Biochemist: The site on YALI0E21219p mixes arginines and lysines with greasy side chains, so a binder must cover nonpolar surface while accommodating charge. Ours is a helical minibinder of 92 residues.

Target: MAKVSCDVSSSRRKSRKAHFSASSAERRILMSAPLSKELREKYKIRSLPIRKDDTVTVARGAYKGREGKVSQVYRLKFSVQVNSVSKDKASGAAVPVNFNASKLLITSLNLDADRKALIKRKSGVDCE

Starting binder: SEEEYREELREIVKEFVRLFKGMDGVEAIEARERFVAGIAPEDIDGALEVGMKYYYELEEDDERDQVIFFMQTLIDKRQEVEEAEAEREALQ

Structural biologist: Every structure and outcome here is a computed view of the interface, with no laboratory measurement behind it.

Biochemist: What does S1M+E2F do at the binder's N-terminus?

Structural biologist: Predicted affinity holds steady, so the starting design remains the parent. Neither serine nor methionine settles against the target. E2 grazes target R12 and F2 grazes R16, so the added nonpolar surface seems to find little to cover.

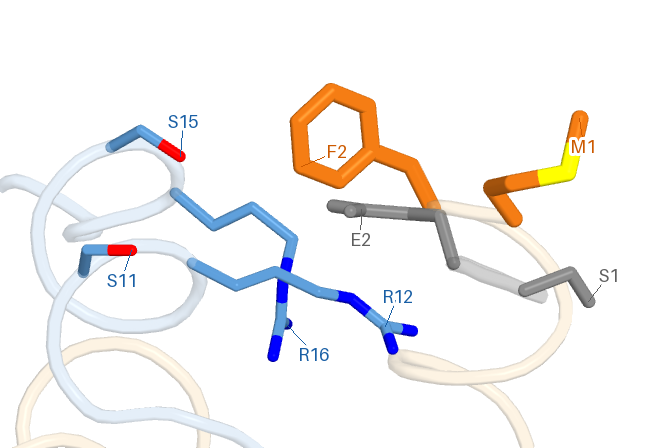
S1M+E2F near target S11, R12, S15 and R16, with old side chains gray, new ones orange and target residues blue. These views use one predicted model apiece and draw its polar contacts as dashes; the text follows the consensus of the predictions, so the two can differ.

Biochemist: And D76A, in helix 4?

Structural biologist: That candidate is expected to be a stronger binder and becomes the parent. Aspartate hydrogen-bonds to target N100 and S102 and forms a salt bridge with K103; alanine only rests against N100. Perhaps those bonds don't repay the cost of stripping water from a carboxylate. The binder's N-terminal end also gains contacts, so the cause is uncertain.

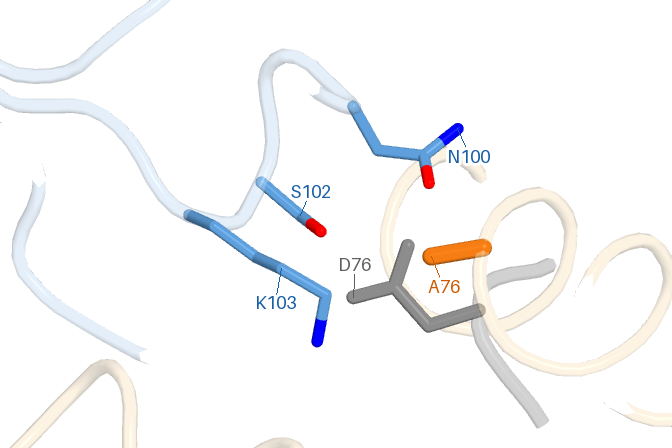
D76A beside target N100, S102 and K103.

Biochemist: How about Y5S, in helix 1?

Structural biologist: Predicted affinity is about the same, and we keep the parent. Tyrosine lies against target V8 and S15, while serine has no lasting contact. The new N-terminal contacts vanish too, which suggests they contribute little.

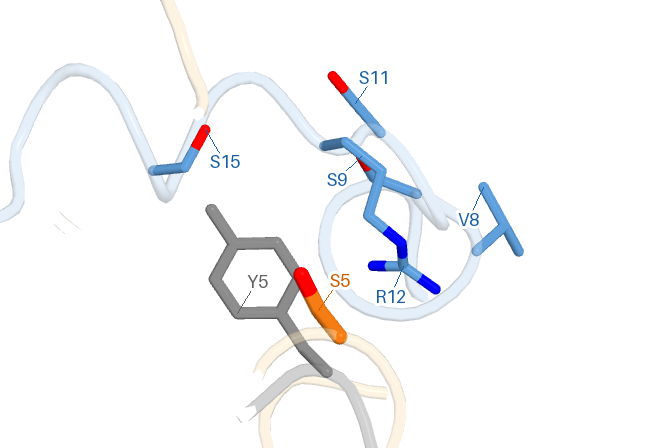
Y5S with target V8, S11, R12 and S15.

Biochemist: What comes of I29F, in the binder's helix 2?

Structural biologist: Predicted affinity rises, and this becomes the parent. Isoleucine touches only target R60. Phenylalanine keeps that and reaches P34, A59 and the stretch from S102 to L105. A broad, flat ring probably fills this recess better, meeting nonpolar residues and the hydrocarbon stems of arginine and lysine.

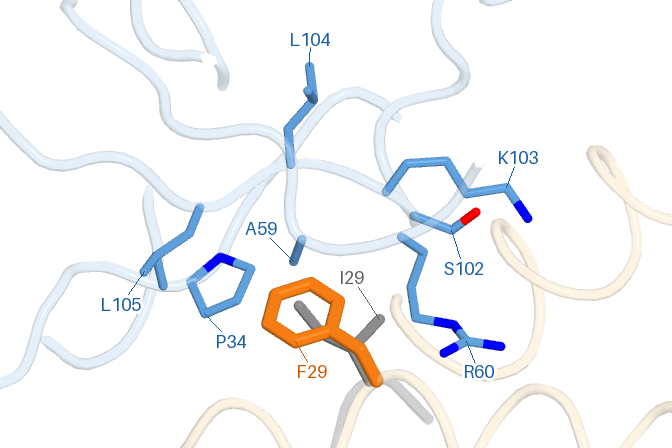
I29F among target P34, A59, R60, K103 and L105.

Biochemist: What about D24Y+Q72N?

Structural biologist: We expect a stronger binder, and both swaps pass into the new parent. In the loop before helix 2, tyrosine gives up aspartate's salt bridges to target R40 and R46, lying against both and P34 instead. Aromatic rings often suit arginine's flat charged group. In helix 4, the shorter asparagine keeps glutamine's hydrogen bonds to the target backbone at L30 and S32, but loses the one at S102 and the contact with A101. Neither swap appears alone, so I can't divide the credit.

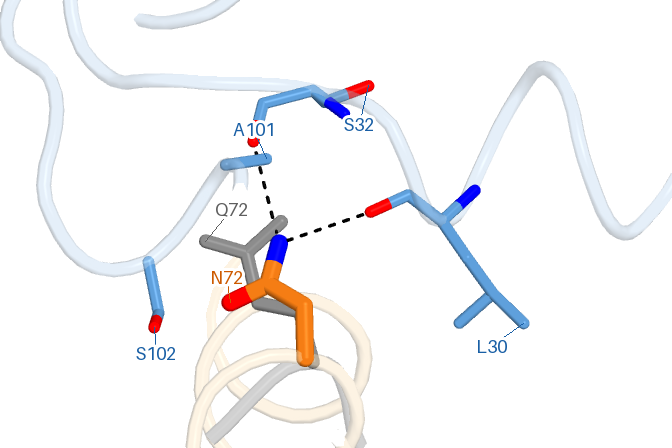
Q72N with target L30, S32, A101 and S102.

Biochemist: And trimming helix 4 with I68A?

Structural biologist: Predicted affinity hardly moves, so the parent stands. Isoleucine sits against target I29 and L30, which alanine only brushes. The contacts don't explain why losing that nonpolar packing is tolerated.

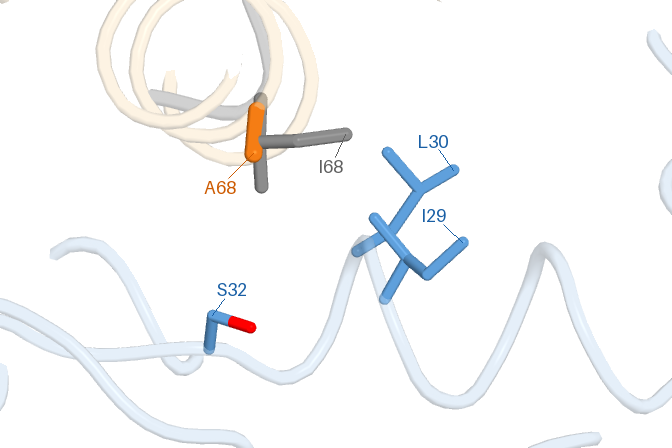
I68A facing target I29, L30 and S32.

Biochemist: How does E2D fare?

Structural biologist: It is expected to bind much like the parent, which stays. Glutamate leans on target S15 and R16; the shorter aspartate just skims R12 and R16. Reach seems unimportant at this end of helix 1.

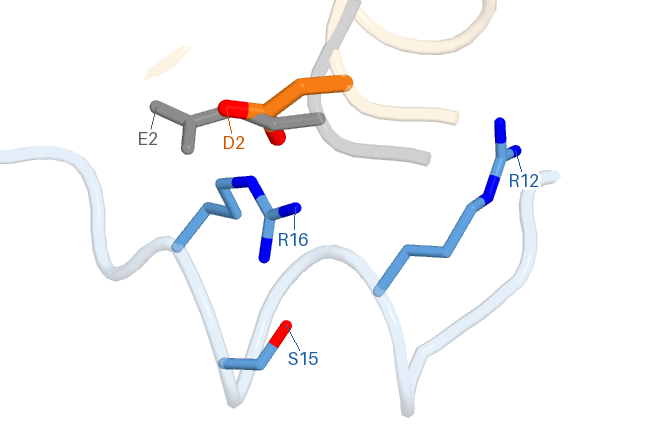
E2D near target R12, S15 and R16.

Biochemist: What does R6Y+E49V give?

Structural biologist: No real change in predicted affinity, so neither is kept. Position 6, in helix 1, stays peripheral, glancing off target S15 and A18 instead of R16. In helix 3, valine packs against target F20, which glutamate only grazed. That is a sensible nonpolar match, though binder D43 also loses its salt bridge to target R12.

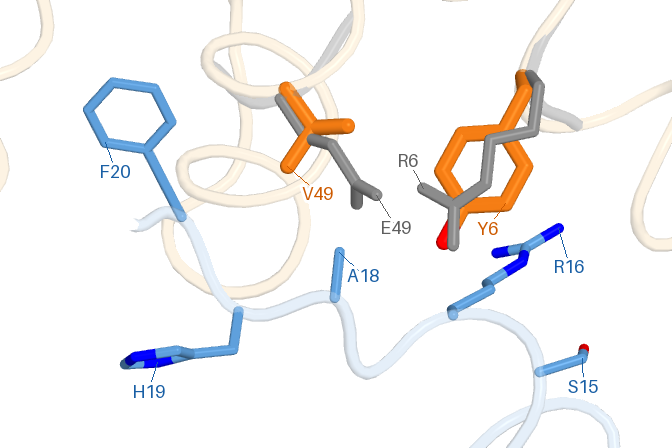
R6Y+E49V with target S15, R16, A18 and F20.

Biochemist: And E30R+D61S?

Structural biologist: Predicted affinity stays level, and the parent is retained. In helix 2, arginine lies against target R60 as glutamate did, but puts like charges together. In helix 4, S61 hydrogen-bonds through its backbone to target R46, where aspartate had no stable partner. The effects might cancel, or both might be small.

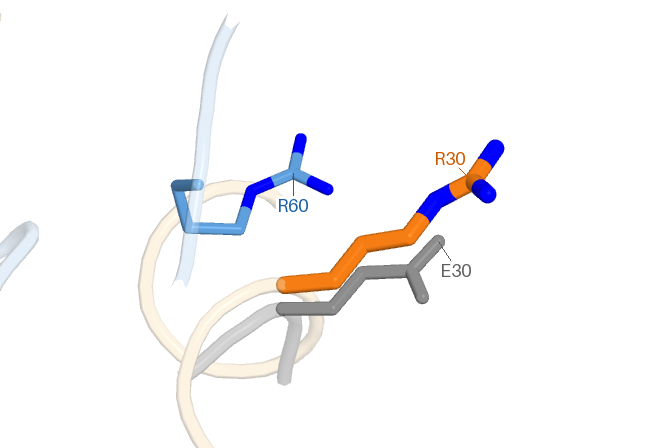
E30R beside target R60.

Biochemist: What happens with F29H?

Structural biologist: The candidate is expected to bind about equally well, and the parent keeps phenylalanine. Histidine retains target A59, R60 and K103, loses P34, S102 and L105, and hydrogen-bonds to the L104 backbone. The recess appears to accept either flat ring, with that bond perhaps offsetting lost packing.

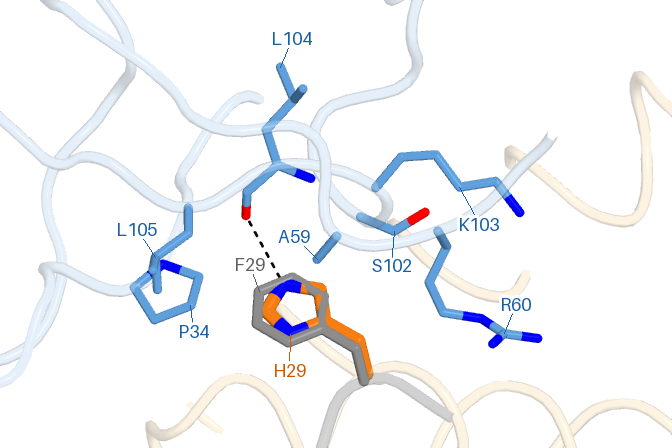
F29H among target P34, A59, R60, K103 and L104.

Biochemist: What about F69L, in helix 4?

Structural biologist: Predicted affinity is essentially unchanged, as is the parent. Phenylalanine covers target A33, P34 and S47, and leucine only P34, while binder D65 gains a salt bridge to target R46. A smaller nonpolar side chain apparently suffices.

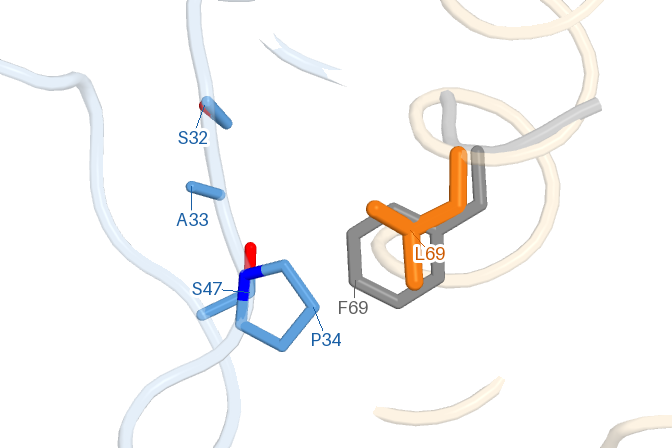
F69L with target A33, P34 and S47.

Biochemist: And D61E?

Structural biologist: Predicted affinity neither rises nor falls appreciably, so we leave it out. The longer glutamate forms a salt bridge with target K122 that aspartate lacks in the parent. Water may compete well for such a pair, leaving little net gain.

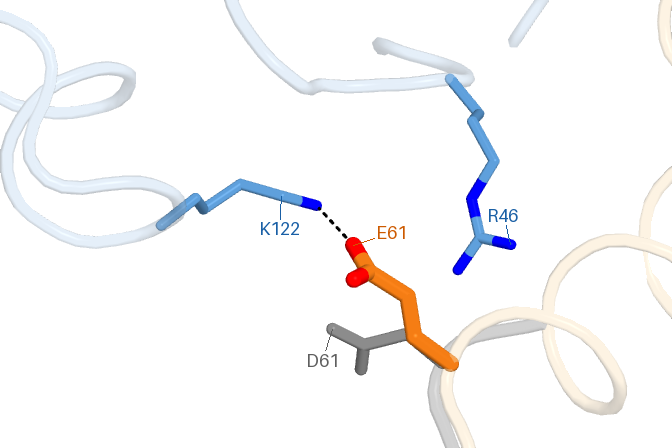
D61E near target R46 and K122.

Biochemist: How does Y56N do, in helix 3?

Structural biologist: It should bind comparably, by the prediction, and isn't carried forward. Tyrosine lies against target E26 and hydrogen-bonds to it, whereas asparagine scarcely reaches it. That bond looks dispensable.

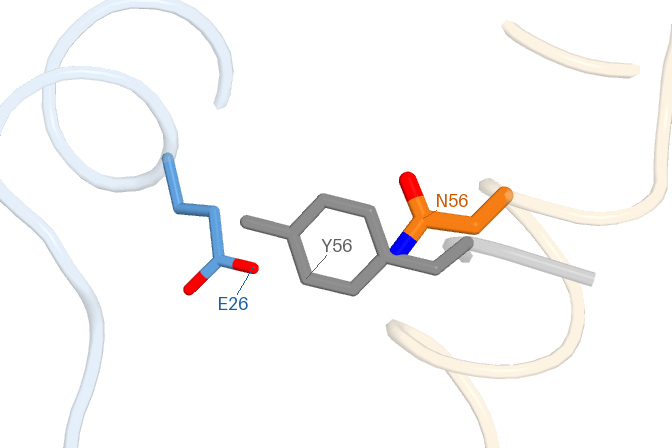
Y56N opposite target E26.

Biochemist: What does Y5R do?

Structural biologist: It leaves predicted affinity about where it was, and the parent stays. Tyrosine rests on target S11, R12 and S15; arginine finds no steady partner, and binder E42 loses its salt bridge to target R12. As with serine, losing the ring seems to cost little.

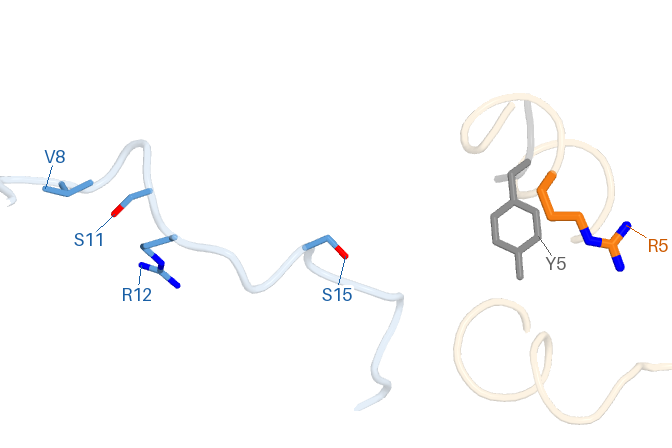
Y5R with target V8, S11, R12 and S15.

Biochemist: And D45E+R78A?

Structural biologist: Expected binding is similar, so neither is adopted. In helix 3, glutamate keeps aspartate's contacts with target A18 and H19 but loses F20. In helix 4, alanine drops arginine's faint touch on target F20 and F78, which probably offered little.

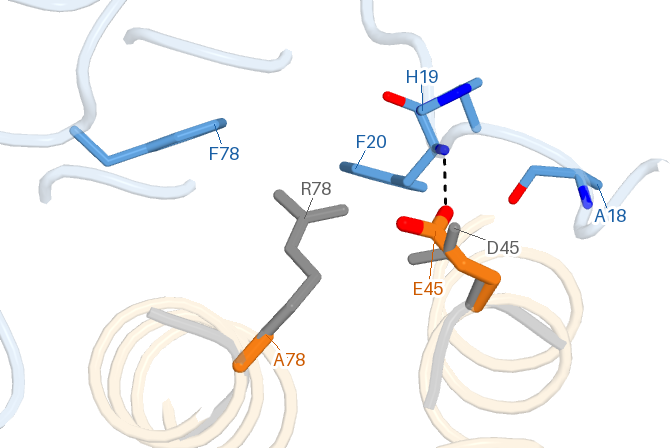
D45E+R78A with target A18, H19, F20 and F78.

Biochemist: What about E49D+Q79E?

Structural biologist: Predicted affinity is flat, and the parent holds. Position 49 still only skirts target F20. In helix 4, E79 keeps glutamine's hydrogen bond to target N100 but loses the one to the K77 backbone, plausibly because a carboxylate has no hydrogen to donate.

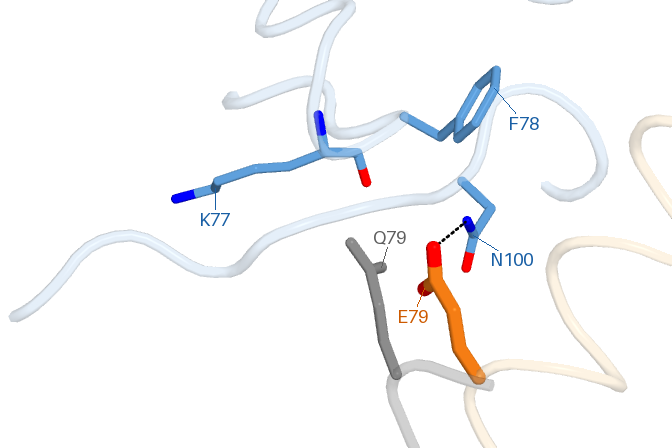
Q79E near target K77, F78 and N100.

Biochemist: And D45E by itself?

Structural biologist: We expect neither a stronger nor a weaker binder, so aspartate stays. Glutamate keeps target A18 and trades packing against H19 and F20 for a hydrogen bond to the F20 backbone. This target loop seems to accommodate either acid.

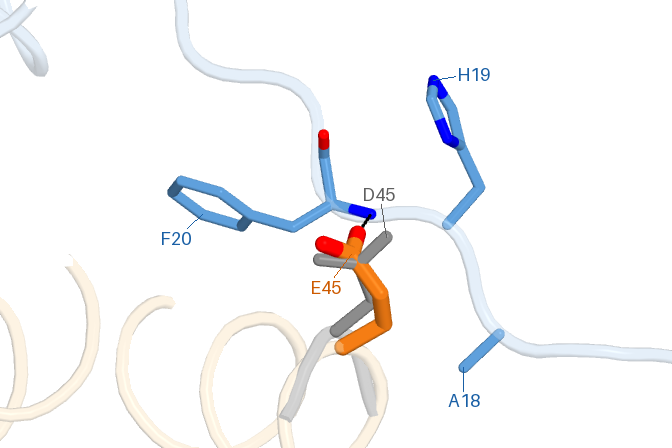
D45E against target A18, H19 and F20.

Biochemist: What comes of D65N, in helix 4?

Structural biologist: Predicted affinity shows no clear shift, and the swap is dropped. Both residues only brush target R46 and S47, so removing the charge presumably disturbs little.

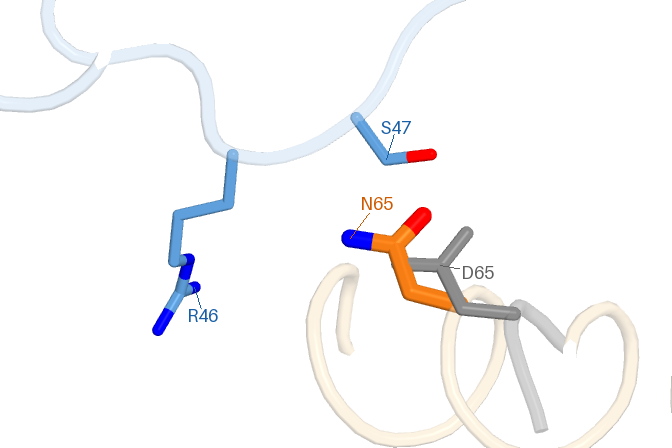
D65N near target R46 and S47.

Biochemist: Which design comes out best overall?

Structural biologist: The one carrying D24Y+I29F+Q72N+D76A. It is expected to be a far stronger binder than the start, and its interface is modelled with confidence.

Final binder: SEEEYREELREIVKEFVRLFKGMYGVEAFEARERFVAGIAPEDIDGALEVGMKYYYELEEDDERDQVIFFMNTLIAKRQEVEEAEAEREALQ

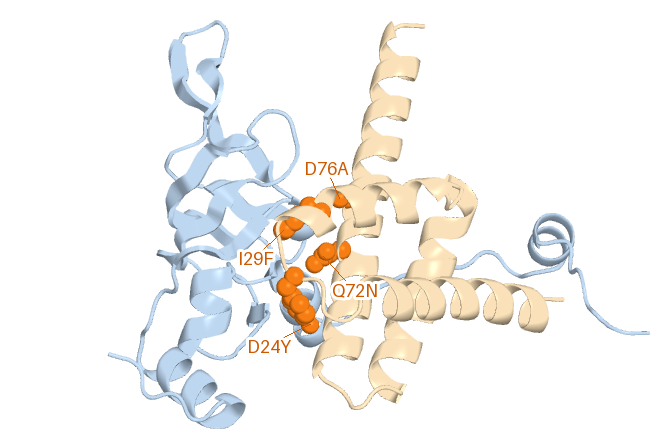
The whole final complex, with the target pale blue, the binder pale orange and side chains that differ from the start as orange spheres.

Biochemist: So what does this target want from a binder?

Structural biologist: The predictions favor a flat ring, phenylalanine or histidine, at binder position 29, in the recess by target A59, R60 and K103. They prefer alanine to aspartate at 76, against target N100. As a pair, they favor tyrosine at 24, against target R40 and R46, and asparagine at 72, bonding to the target backbone at L30 and S32.

Around these, binder L48, M52 and M71 cover target F20, binder I75 meets target F78, and binder E33 pairs with target R60 and K103, though no candidate tests them. Binder positions 2, 5, 45, 56, 61, 65, 68 and 69 tolerate the swaps tried.

Avoid reverting to isoleucine at 29 or aspartate at 76, and don't add acids just because the target is basic: an extra salt bridge need not raise predicted affinity.